The target is a de novo designed protein, and the binder is a nanobody. The binding site combines a helical surface, neighbouring strands and the loops around them.

Target sequence: TLQQDRSPDVINIHSLDEYHNIVSENILTVLWFWASDCGPCKEIEEPLKKMAEDFPNVVFAKVNAEENQKIVEKLNVKSLPTAIIAKGGKYLGHVVGADPDRLREKVQNIIANLEHHHHHH

Starting nanobody: QVQLVESGGGLVQAGGSLRLSCAASGITSDIISVGWYRQAPGKERELVAGIDIIFDNTYYADSVKGRFTISRDNAKNTVYLQMNSLKPEDTAVYYCAAIRLTDPDYDYWGQGTQVTVSS

Folding the sequences together gives this model.
């Protein structure tokens, strides 16, 4: 079939349950930590949407730091925005600050490494 | 499964030193850091020092910077906390913890070791 699938939008995470579900999935996921009073966070929104379109097999999710302070503290996220990259509950990397080029590069490198584990059947 | 066994606690005079050890076994790929937390009577548990497992970065609470040093010996799967220039306010039960990327209710914790600093 020609169906793909999934929307290229960035998913918003507003709760611990949503965070847990997303981070535990066996799909490469970029968790972008943000807050409503974070100016630099607004600068990355459009680049983040474009990355979601460019990488349709990667889940891009925003984590509202104001609503998930326990998660922010647990992961030692000290400044916003910060992206954390995970798959299947495993931490794979992060980028601190509004640096979309660095985030794109890190995601591309991780995808390339994962593609060396091609599976049949 | 992850198991954590602390040792090295005890009674020490102010200005003295102690070295805590945390022997870890069963570390799995969902563990993002291992470190030390402490809880004094009537207070909430607080971070003291930690090591990111994947990137081997260290981090410290402001109250212990310059006095405490966290390290690990990968060959022994052991994390150490060297505590120098101890103060009475460092008195607490110290816990080793293995922190997971997921929900904190599933983090792994040791039983704790008492550190008491007399004035």
């Amino acid at each position: 079939t020609l169906q793909q699938d999934r929307s290229p939008d960035v998913i918003n995470i507003h709760s611990l349950d949503e965070y847990h579900n997303i981070v535990s999935e066996n799909i490469l996921t970029v968790l972008w930590f943000w807050a409503s009073d974070c100016g630099p966070c607004k600068e990355i929104e459009e680049p983040l949407k474009k990355m979601a379109e460019d990488f349709p097999n990667v889940v891009f999710a925003k984590v509202n730091a104001e609503e998930n302070q326990k998660i922010v503290e647990k992961l030692n996220v000290k400044s916003l925005p910060t992206a954390i990259i995970a798959k299947g509950g495993k931490y794979l990397g992060h980028v601190v600050g509004a640096d979309p080029d660095r985030l794109r590069e890190k995601v591309q490198n991780i995808i390339a490494n994962l593609e060396h584990h091609h599976h049949h059947h | 499964q992850v198991q954590l066994v602390e040792s090295g606690g005890g009674l020490v005079q102010a200005g003295g030193s102690l070295r805590l050890s945390c022997a870890a076994s069963g570390i799995t790929s969902d563990i993002i850091s291992v470190g030390w937390y402490r809880q004094a009577p009537g207070k909430e548990r607080e971070l003291v020092a930690g090591i990111d497992i994947i990137f081997d970065n260290t981090y410290y609470a402001d109250s212990v910077k310059g006095r405490f040093t966290i390290s690990r010996d990968n060959a022994k799967n052991t994390v150490y906390l060297q505590m120098n220039s101890l103060k009475p306010e460092d008195t607490a039960v110290y816990y080793c913890a293995a922190i997971r990327l997921t929900d904190p209710d599933y983090d792994y914790w040791g039983q704790g070791t008492q550190v008491t600093v007399s004035s």

Numbering runs sequentially along each chain, without an antibody numbering scheme, and every substitution is in the nanobody. All structures and binding outcomes were computational estimates, and none was measured.

At the start, CDR1 touched target Leu75 and Lys90, and CDR2 rested on target Tyr91 and His94. CDR3 lay along the helices, near target Tyr19, His20, Val23 and Lys74.

## Design 1

With isoleucine 54 to valine and leucine 101 to tyrosine, the target was predicted to be engaged less well than by the starting nanobody. Ile54 in CDR2 had rested on target Tyr91, and Leu101 in CDR3 on target Val23, Leu75 and Gly89. No reliable pose emerged. A hydroxyl may suit that nonpolar patch poorly, though the shorter valine could also have contributed.

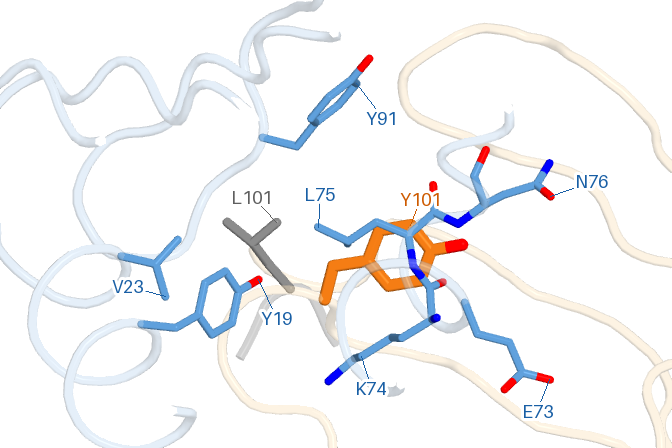
Leucine 101 to tyrosine, overlaid on the earlier pose near target Tyr19, Val23 and Leu75, with the old side chain gray, the new one orange and target residues blue. The close-ups each come from a single predicted structure, whose polar contacts are dashed; the description keeps to bonds found in a majority of the models.

## Design 2

The variant carrying serine 33 to asparagine and threonine 102 to aspartate gained greatly in predicted strength over the start. Asn33 in CDR1 hydrogen-bonded to the backbone of target Lys74, whereas serine had made no lasting contact. Asp102 exchanged threonine's backbone hydrogen bond with target Lys74 for one with His20, and touched Val23, Ser24 and Gly89. Nanobody Asp30 also gained hydrogen bonds, so the benefit may have been spread across both loops. Both substitutions were carried forward.

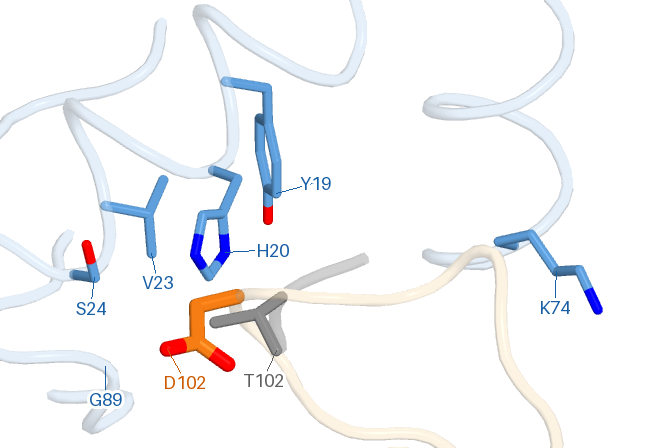
Threonine 102 to aspartate, with target His20, Val23, Ser24 and Lys74.

## Design 3

Upon changing aspartate 52 to asparagine and isoleucine 54 to serine, the predicted complex was far less favorable than with the best design so far. Asp52 had touched target Asn76, and Ile54 had covered target Ile84 and Tyr91. The variant could not be placed confidently, perhaps because a small, polar serine left those hydrophobic residues exposed.

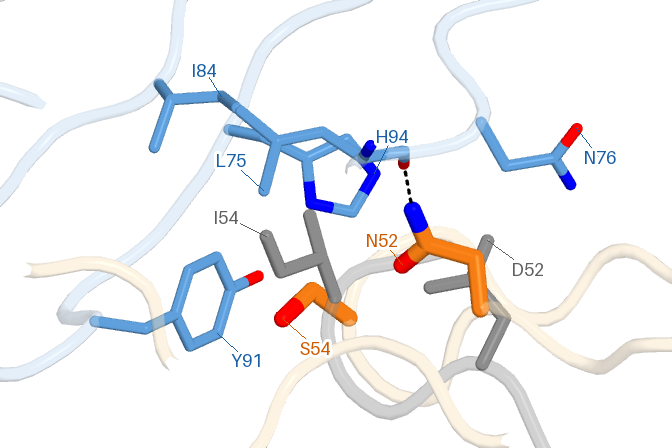
Isoleucine 54 to serine and aspartate 52 to asparagine, with target Asn76, Ile84 and Tyr91.

## Design 4

Aspartate 102 to histidine and proline 104 to methionine came next, and predicted binding worsened sharply. The nanobody shifted: His102 lay against target Lys78, and Met104 against target Val96 and Arg102. Pro104 had sat on target Tyr19, Lys74 and Leu75, and its rigid ring may have helped shape CDR3 for that surface.

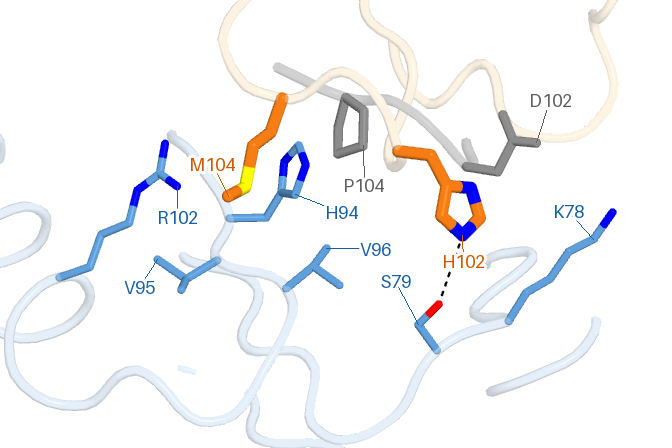
Aspartate 102 to histidine and proline 104 to methionine, with the old binder overlaid on the new pose near target Lys78, Val96 and Arg102.

## Design 5

For serine 29 to asparagine with isoleucine 54 to phenylalanine, the prediction was far worse than for the best design so far. Ser29 had touched target Gly89, and Ile54 had met target Ile84 and Tyr91. Both replacements were larger and may have crowded these contacts, but no dependable pose was available to show it.

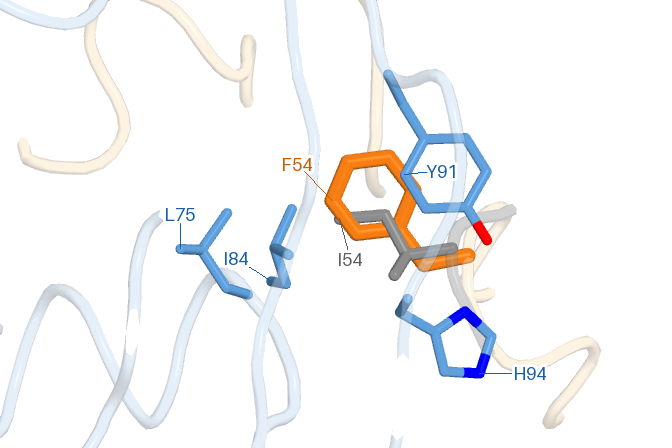
Isoleucine 54 to phenylalanine, with target Leu75, Ile84 and Tyr91.

## Design 6

Under aspartate 30 to serine and leucine 101 to phenylalanine, the modelled interface became stronger. Leu101 had touched target Val23, Lys90 and Tyr91. Phe101 kept the backbone hydrogen bond to target Tyr19 and settled among Tyr19, Val23, Leu31, Leu75, Ile84, Ala86 and Gly89. Ser30 bonded to the target's Gly89 backbone but gave up aspartate's other contacts, and Asn33 lost its hydrogen bond.

Better filling of a hydrophobic pocket was the likeliest explanation, although neither substitution was tested alone. Both were kept, making this the best design so far.

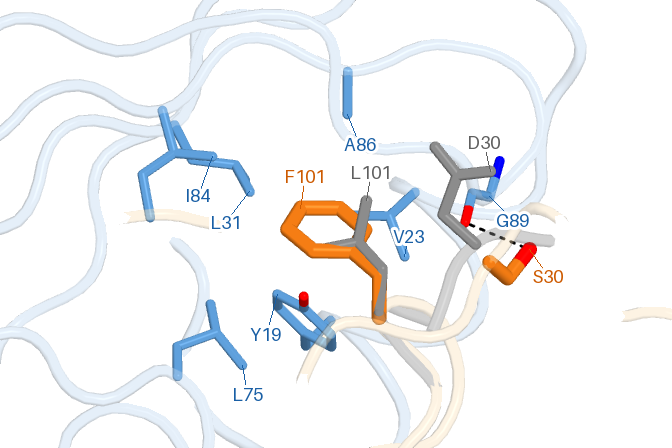
Leucine 101 to phenylalanine and aspartate 30 to serine, with target Tyr19, Leu31, Ile84 and Gly89.

## Design 7

With isoleucine 32 to tyrosine and aspartate 102 to asparagine, predicted engagement was far poorer. Ile32 had leaned on target Leu75, while Asp102 had made a backbone hydrogen bond to target His20. No credible pose was found. Asparagine could in principle keep that bond, which made the bulky tyrosine a plausible culprit.

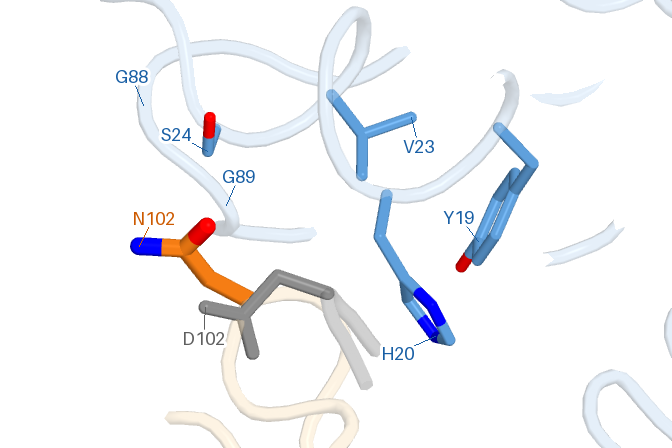
Aspartate 102 to asparagine, with target His20, Ser24 and Gly89.

## Design 8

The variant with aspartate 56 to glycine and isoleucine 99 to arginine lost much of its predicted strength. Position 56 had no stable contact in either form. Arg99 only grazed target Glu73 and Lys74, much as isoleucine had grazed Lys74. Phe101 lost target Leu31, and Pro104 lost target Tyr19 and Lys74, suggesting an indirect effect on how CDR3 was seated.

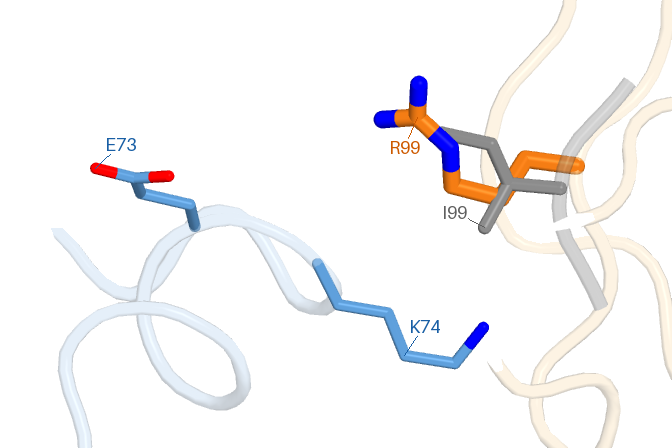
Isoleucine 99 to arginine, with target Glu73 and Lys74.

## Design 9

After isoleucine 32 to leucine and aspartate 52 to glycine, the computed complex was much less favorable. Leu32 only brushed target Leu75, where isoleucine had packed. Gly52, lacking a side chain, lost aspartate's hydrogen bond to target Asn76. New hydrogen bonds from nanobody Asn33 and Asn57 apparently did not compensate.

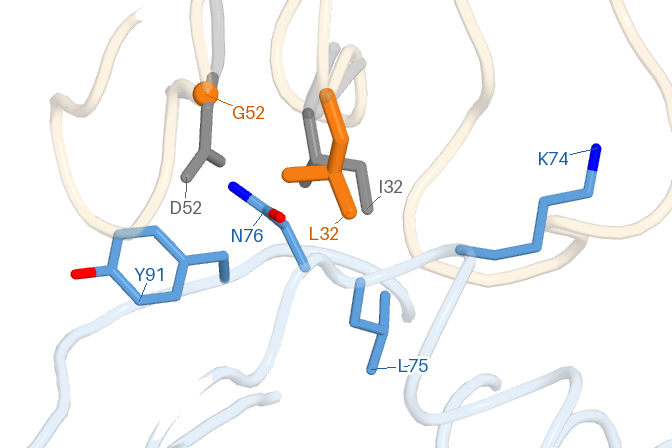
Isoleucine 32 to leucine and aspartate 52 to glycine, with target Leu75 and Asn76.

## Design 10

Serine 30 to valine was paired with proline 104 to tyrosine, and predicted binding fell steeply. Valine had no hydroxyl, and the hydrogen bond to target Gly89 disappeared. Tyr104 left proline's place on target Tyr19, Lys74 and Leu75 for Leu16, Asp17 and His20. Despite new hydrogen bonds there, Phe101 lost target Tyr19 and Leu31, which may have mattered more.

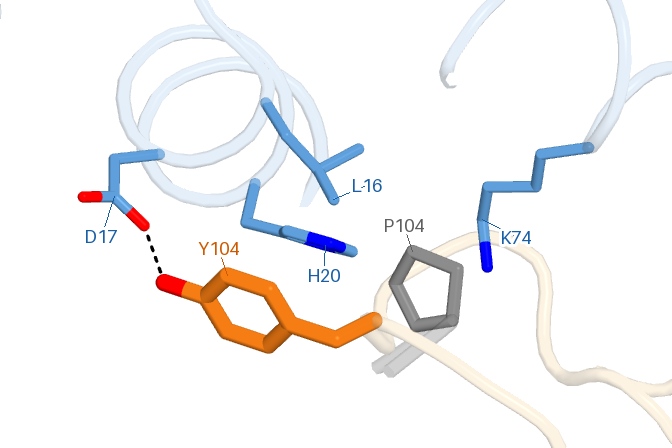
Proline 104 to tyrosine, with the old binder overlaid on the new pose near target Leu16, Asp17 and His20.

## Design 11

For isoleucine 32 to valine with aspartate 102 to phenylalanine, predicted binding was about level with the best design so far. Val32 touched target Leu75 and Tyr91 only lightly. Phe102 rested on target Ser24, giving up the bond to His20, while nanobody Asp105 traded its salt bridge with target Lys70 for a hydrogen bond to His20. Position 102 therefore seemed not to require a charge. Neither substitution was kept.

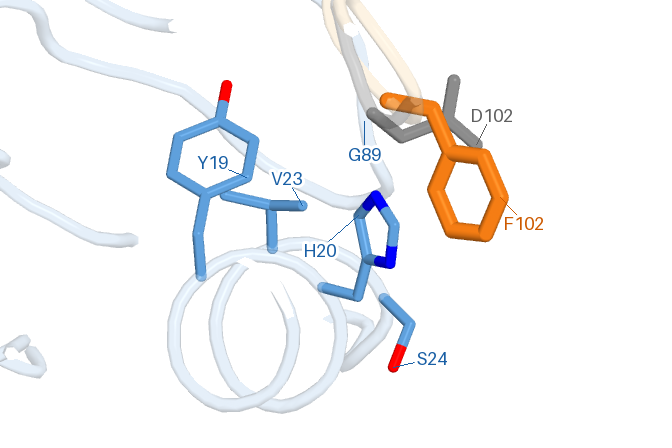
Aspartate 102 to phenylalanine, with target His20, Val23 and Ser24.

## Design 12

Under serine 29 to threonine and phenylalanine 101 to histidine, the predicted interface became far weaker. Ser29 had touched target Lys90, and Phe101 had filled the pocket. The pose became uncertain. Histidine's smaller, polar ring would be a poor match for target Leu31, Leu75 and Ile84, although threonine's share was unknown.

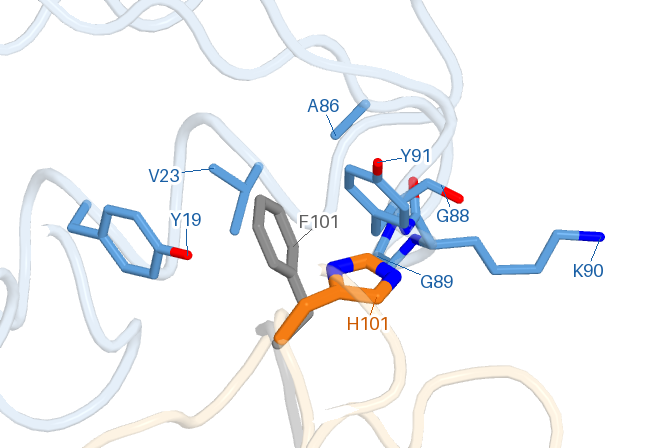
Phenylalanine 101 to histidine, overlaid on the earlier pose near target Tyr19, Val23 and Ala86.

## Design 13

With phenylalanine 101 to tryptophan and proline 104 to lysine, the target was predicted to be held far less well. Both original residues had touched target Tyr19 and Leu75, and the variant had no trustworthy pose. Tryptophan may have overfilled the pocket, while lysine would bring flexibility and a positive charge near target Lys74.

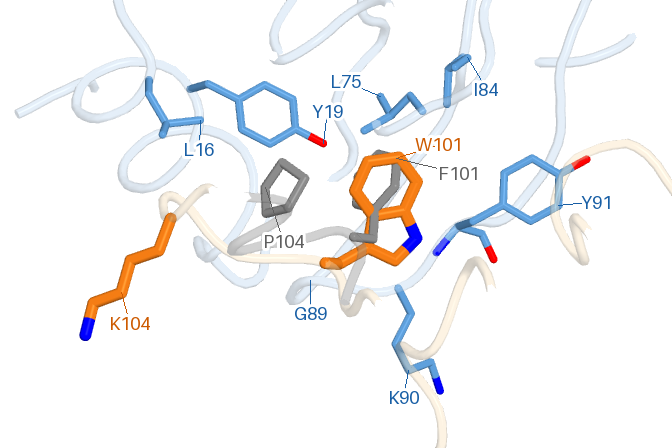
Phenylalanine 101 to tryptophan and proline 104 to lysine, overlaid on the earlier pose near target Tyr19, Leu75 and Ile84.

## Design 14

The variant with isoleucine 99 to threonine and aspartate 102 to isoleucine roughly kept the predicted strength of the best design so far. Thr99 sat more closely against target Lys74. Ile102 touched target Ser24 and Gly89 without aspartate's bond to His20, and the salt bridge from Asp105 was again lost. Both interactions thus appeared dispensable here. The substitutions were not carried forward.

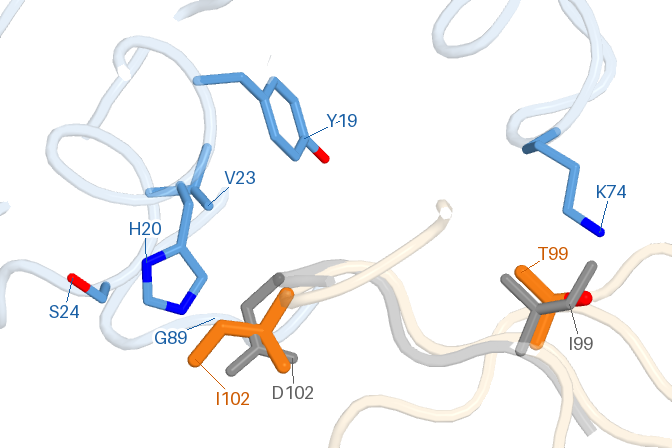
Aspartate 102 to isoleucine and isoleucine 99 to threonine, with target Ser24, Lys74 and Gly89.

## Design 15

Upon changing aspartate 105 to glycine and aspartate 107 to valine, predicted binding dropped heavily. These CDR3 carboxylates had formed salt bridges with target Lys70 and Lys74, respectively. Gly105 only skimmed Lys74, and Val107 made no lasting contact. Since designs 11 and 14 had tolerated losing the Lys70 bridge, the cost probably came from losing the Lys74 bridge, losing both charges, or loosening the loop.

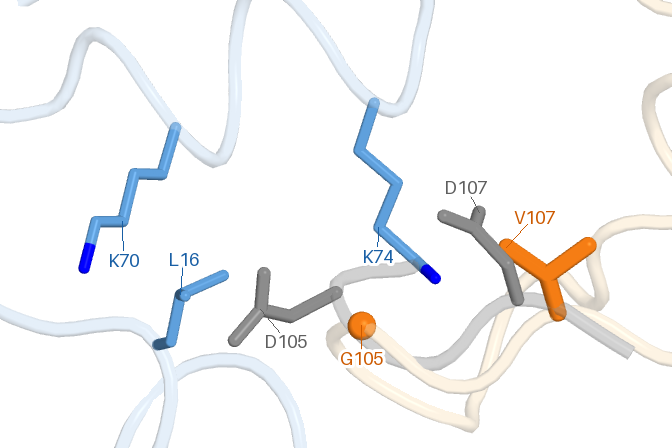
Aspartate 105 to glycine and aspartate 107 to valine, with target Leu16, Lys70 and Lys74.

## Design 16

Serine 30 to arginine was combined with aspartate 107 to histidine, and predicted binding deteriorated greatly. Ser30 had bonded to target Gly89, and Asp107 had paired with target Lys74. No convincing pose remained. Histidine could not replace the negative charge, and arginine may have been unwelcome beside target Lys90.

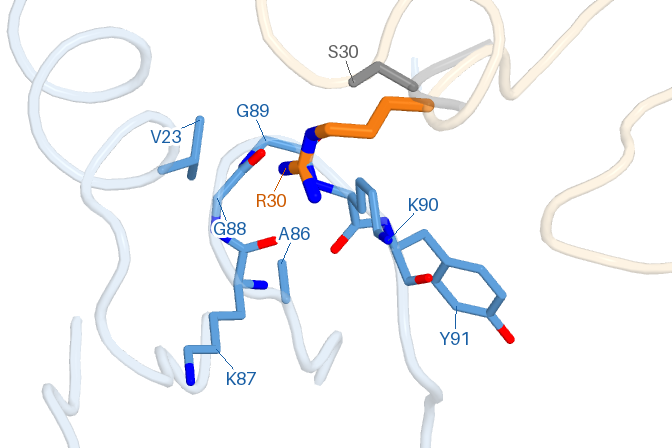
Serine 30 to arginine, overlaid on the earlier pose near target Lys87, Gly89 and Lys90.

## Design 17

For serine 29 to asparagine with aspartate 52 to asparagine, the prediction was far worse than for the best design so far. Asn29 still touched target Lys90. Asn52 stayed against target Asn76 but lost the hydrogen bond, suggesting that a carboxylate suited this amide better. Phe101 also lost target Tyr19 and Leu31, a change the local contacts did not explain.

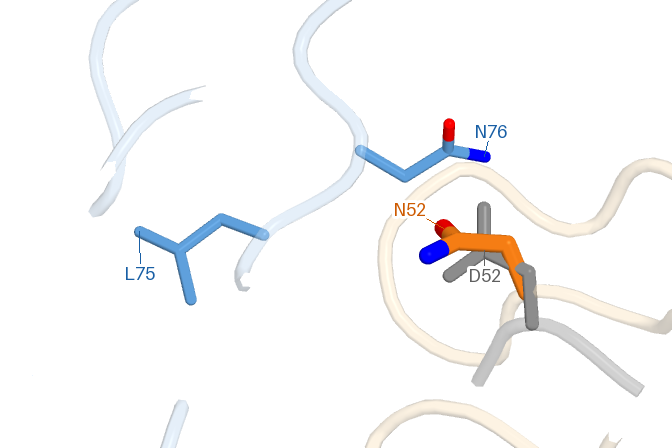
Aspartate 52 to asparagine, with target Leu75 and Asn76.

## Design 18

Under serine 30 to aspartate and aspartate 102 to glutamate, the modelled interface became much weaker. The restored Asp30 only grazed target Gly89 and Lys90, without serine's hydrogen bond. Glu102 kept the backbone bond to target His20, but the pose shifted, and Ile32, Ile54 and Phe101 each lost a contact. The longer glutamate may have displaced the nanobody, though its effect was not isolated.

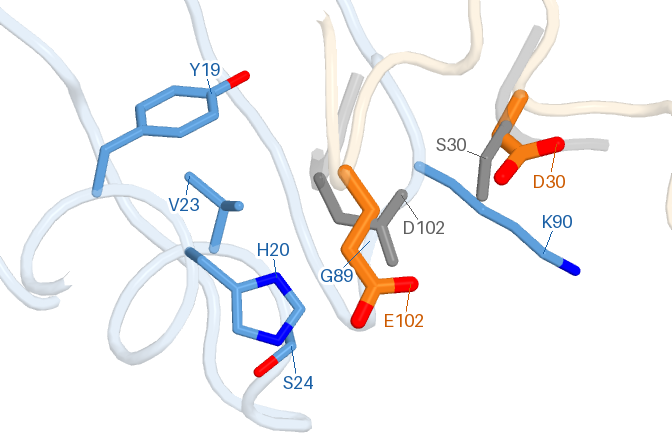
Aspartate 102 to glutamate and serine 30 to aspartate, with target His20, Gly89 and Lys90.

## Design 19

With isoleucine 54 to phenylalanine and phenylalanine 55 to leucine, predicted engagement was much poorer. Phe54 still met target Ile84 and Tyr91 but lost Leu75 and the backbone hydrogen bond to Tyr91. Phe55 had spanned target Asn76, Val77, Thr82 and His94, whereas Leu55 reached only His94. Shape seemed to matter here, since both positions stayed hydrophobic.

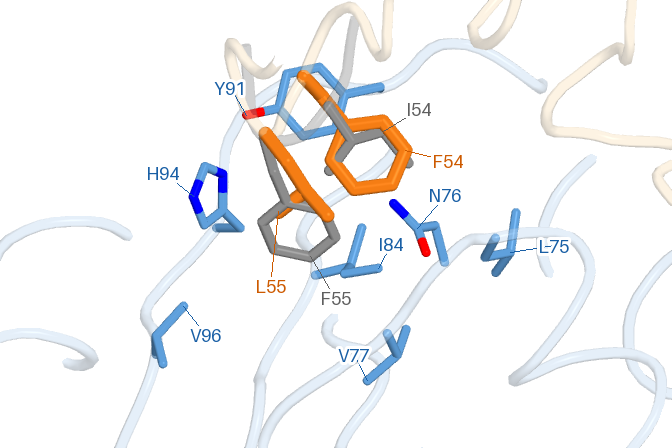
Isoleucine 54 to phenylalanine and phenylalanine 55 to leucine, with target Val77, Ile84, Tyr91 and His94.

## The final design and what the target favors

Design 6 was the best overall, with a confidently modelled interface and far better predicted binding than the start. It carried aspartate 30 to serine, serine 33 to asparagine, leucine 101 to phenylalanine and threonine 102 to aspartate.

Final nanobody: QVQLVESGGGLVQAGGSLRLSCAASGITSSIINVGWYRQAPGKERELVAGIDIIFDNTYYADSVKGRFTISRDNAKNTVYLQMNSLKPEDTAVYYCAAIRFDDPDYDYWGQGTQVTVSS

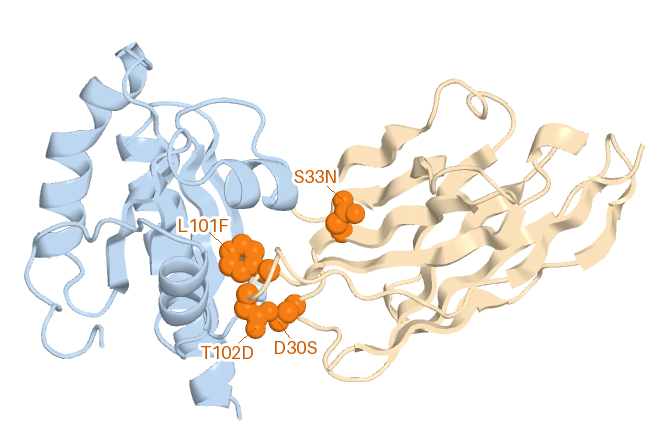
The final complex, with the target pale blue, the nanobody pale orange and side chains that differ from the start as orange spheres.

Because substitutions came in pairs, single-position preferences remained inferences. The predictions favored a hydrophobic center, with nanobody Phe101 in the pocket lined by target Tyr19, Val23, Leu31, Leu75, Ile84 and Ala86. Beside it, they favored branched Ile54 on target Ile84 and Tyr91, aromatic Phe55 across target Val77 and His94, compact Pro104, and isoleucine or valine at 32.

At the rim, they favored small serines at 29 and 30 by target Gly89 and Lys90, Asp52 facing target Asn76, and acidic residues facing the target's lysines, particularly Asp107 at Lys74. Position 102 accepted aspartate, phenylalanine or isoleucine, although designs with histidine, asparagine or glutamate there fared poorly.

The predictions argued against polar or oversized rings at 101, replacing Ile54 or Pro104, adding bulk to CDR1, and removing the charges at 52 and 107, even when new hydrogen bonds appeared elsewhere.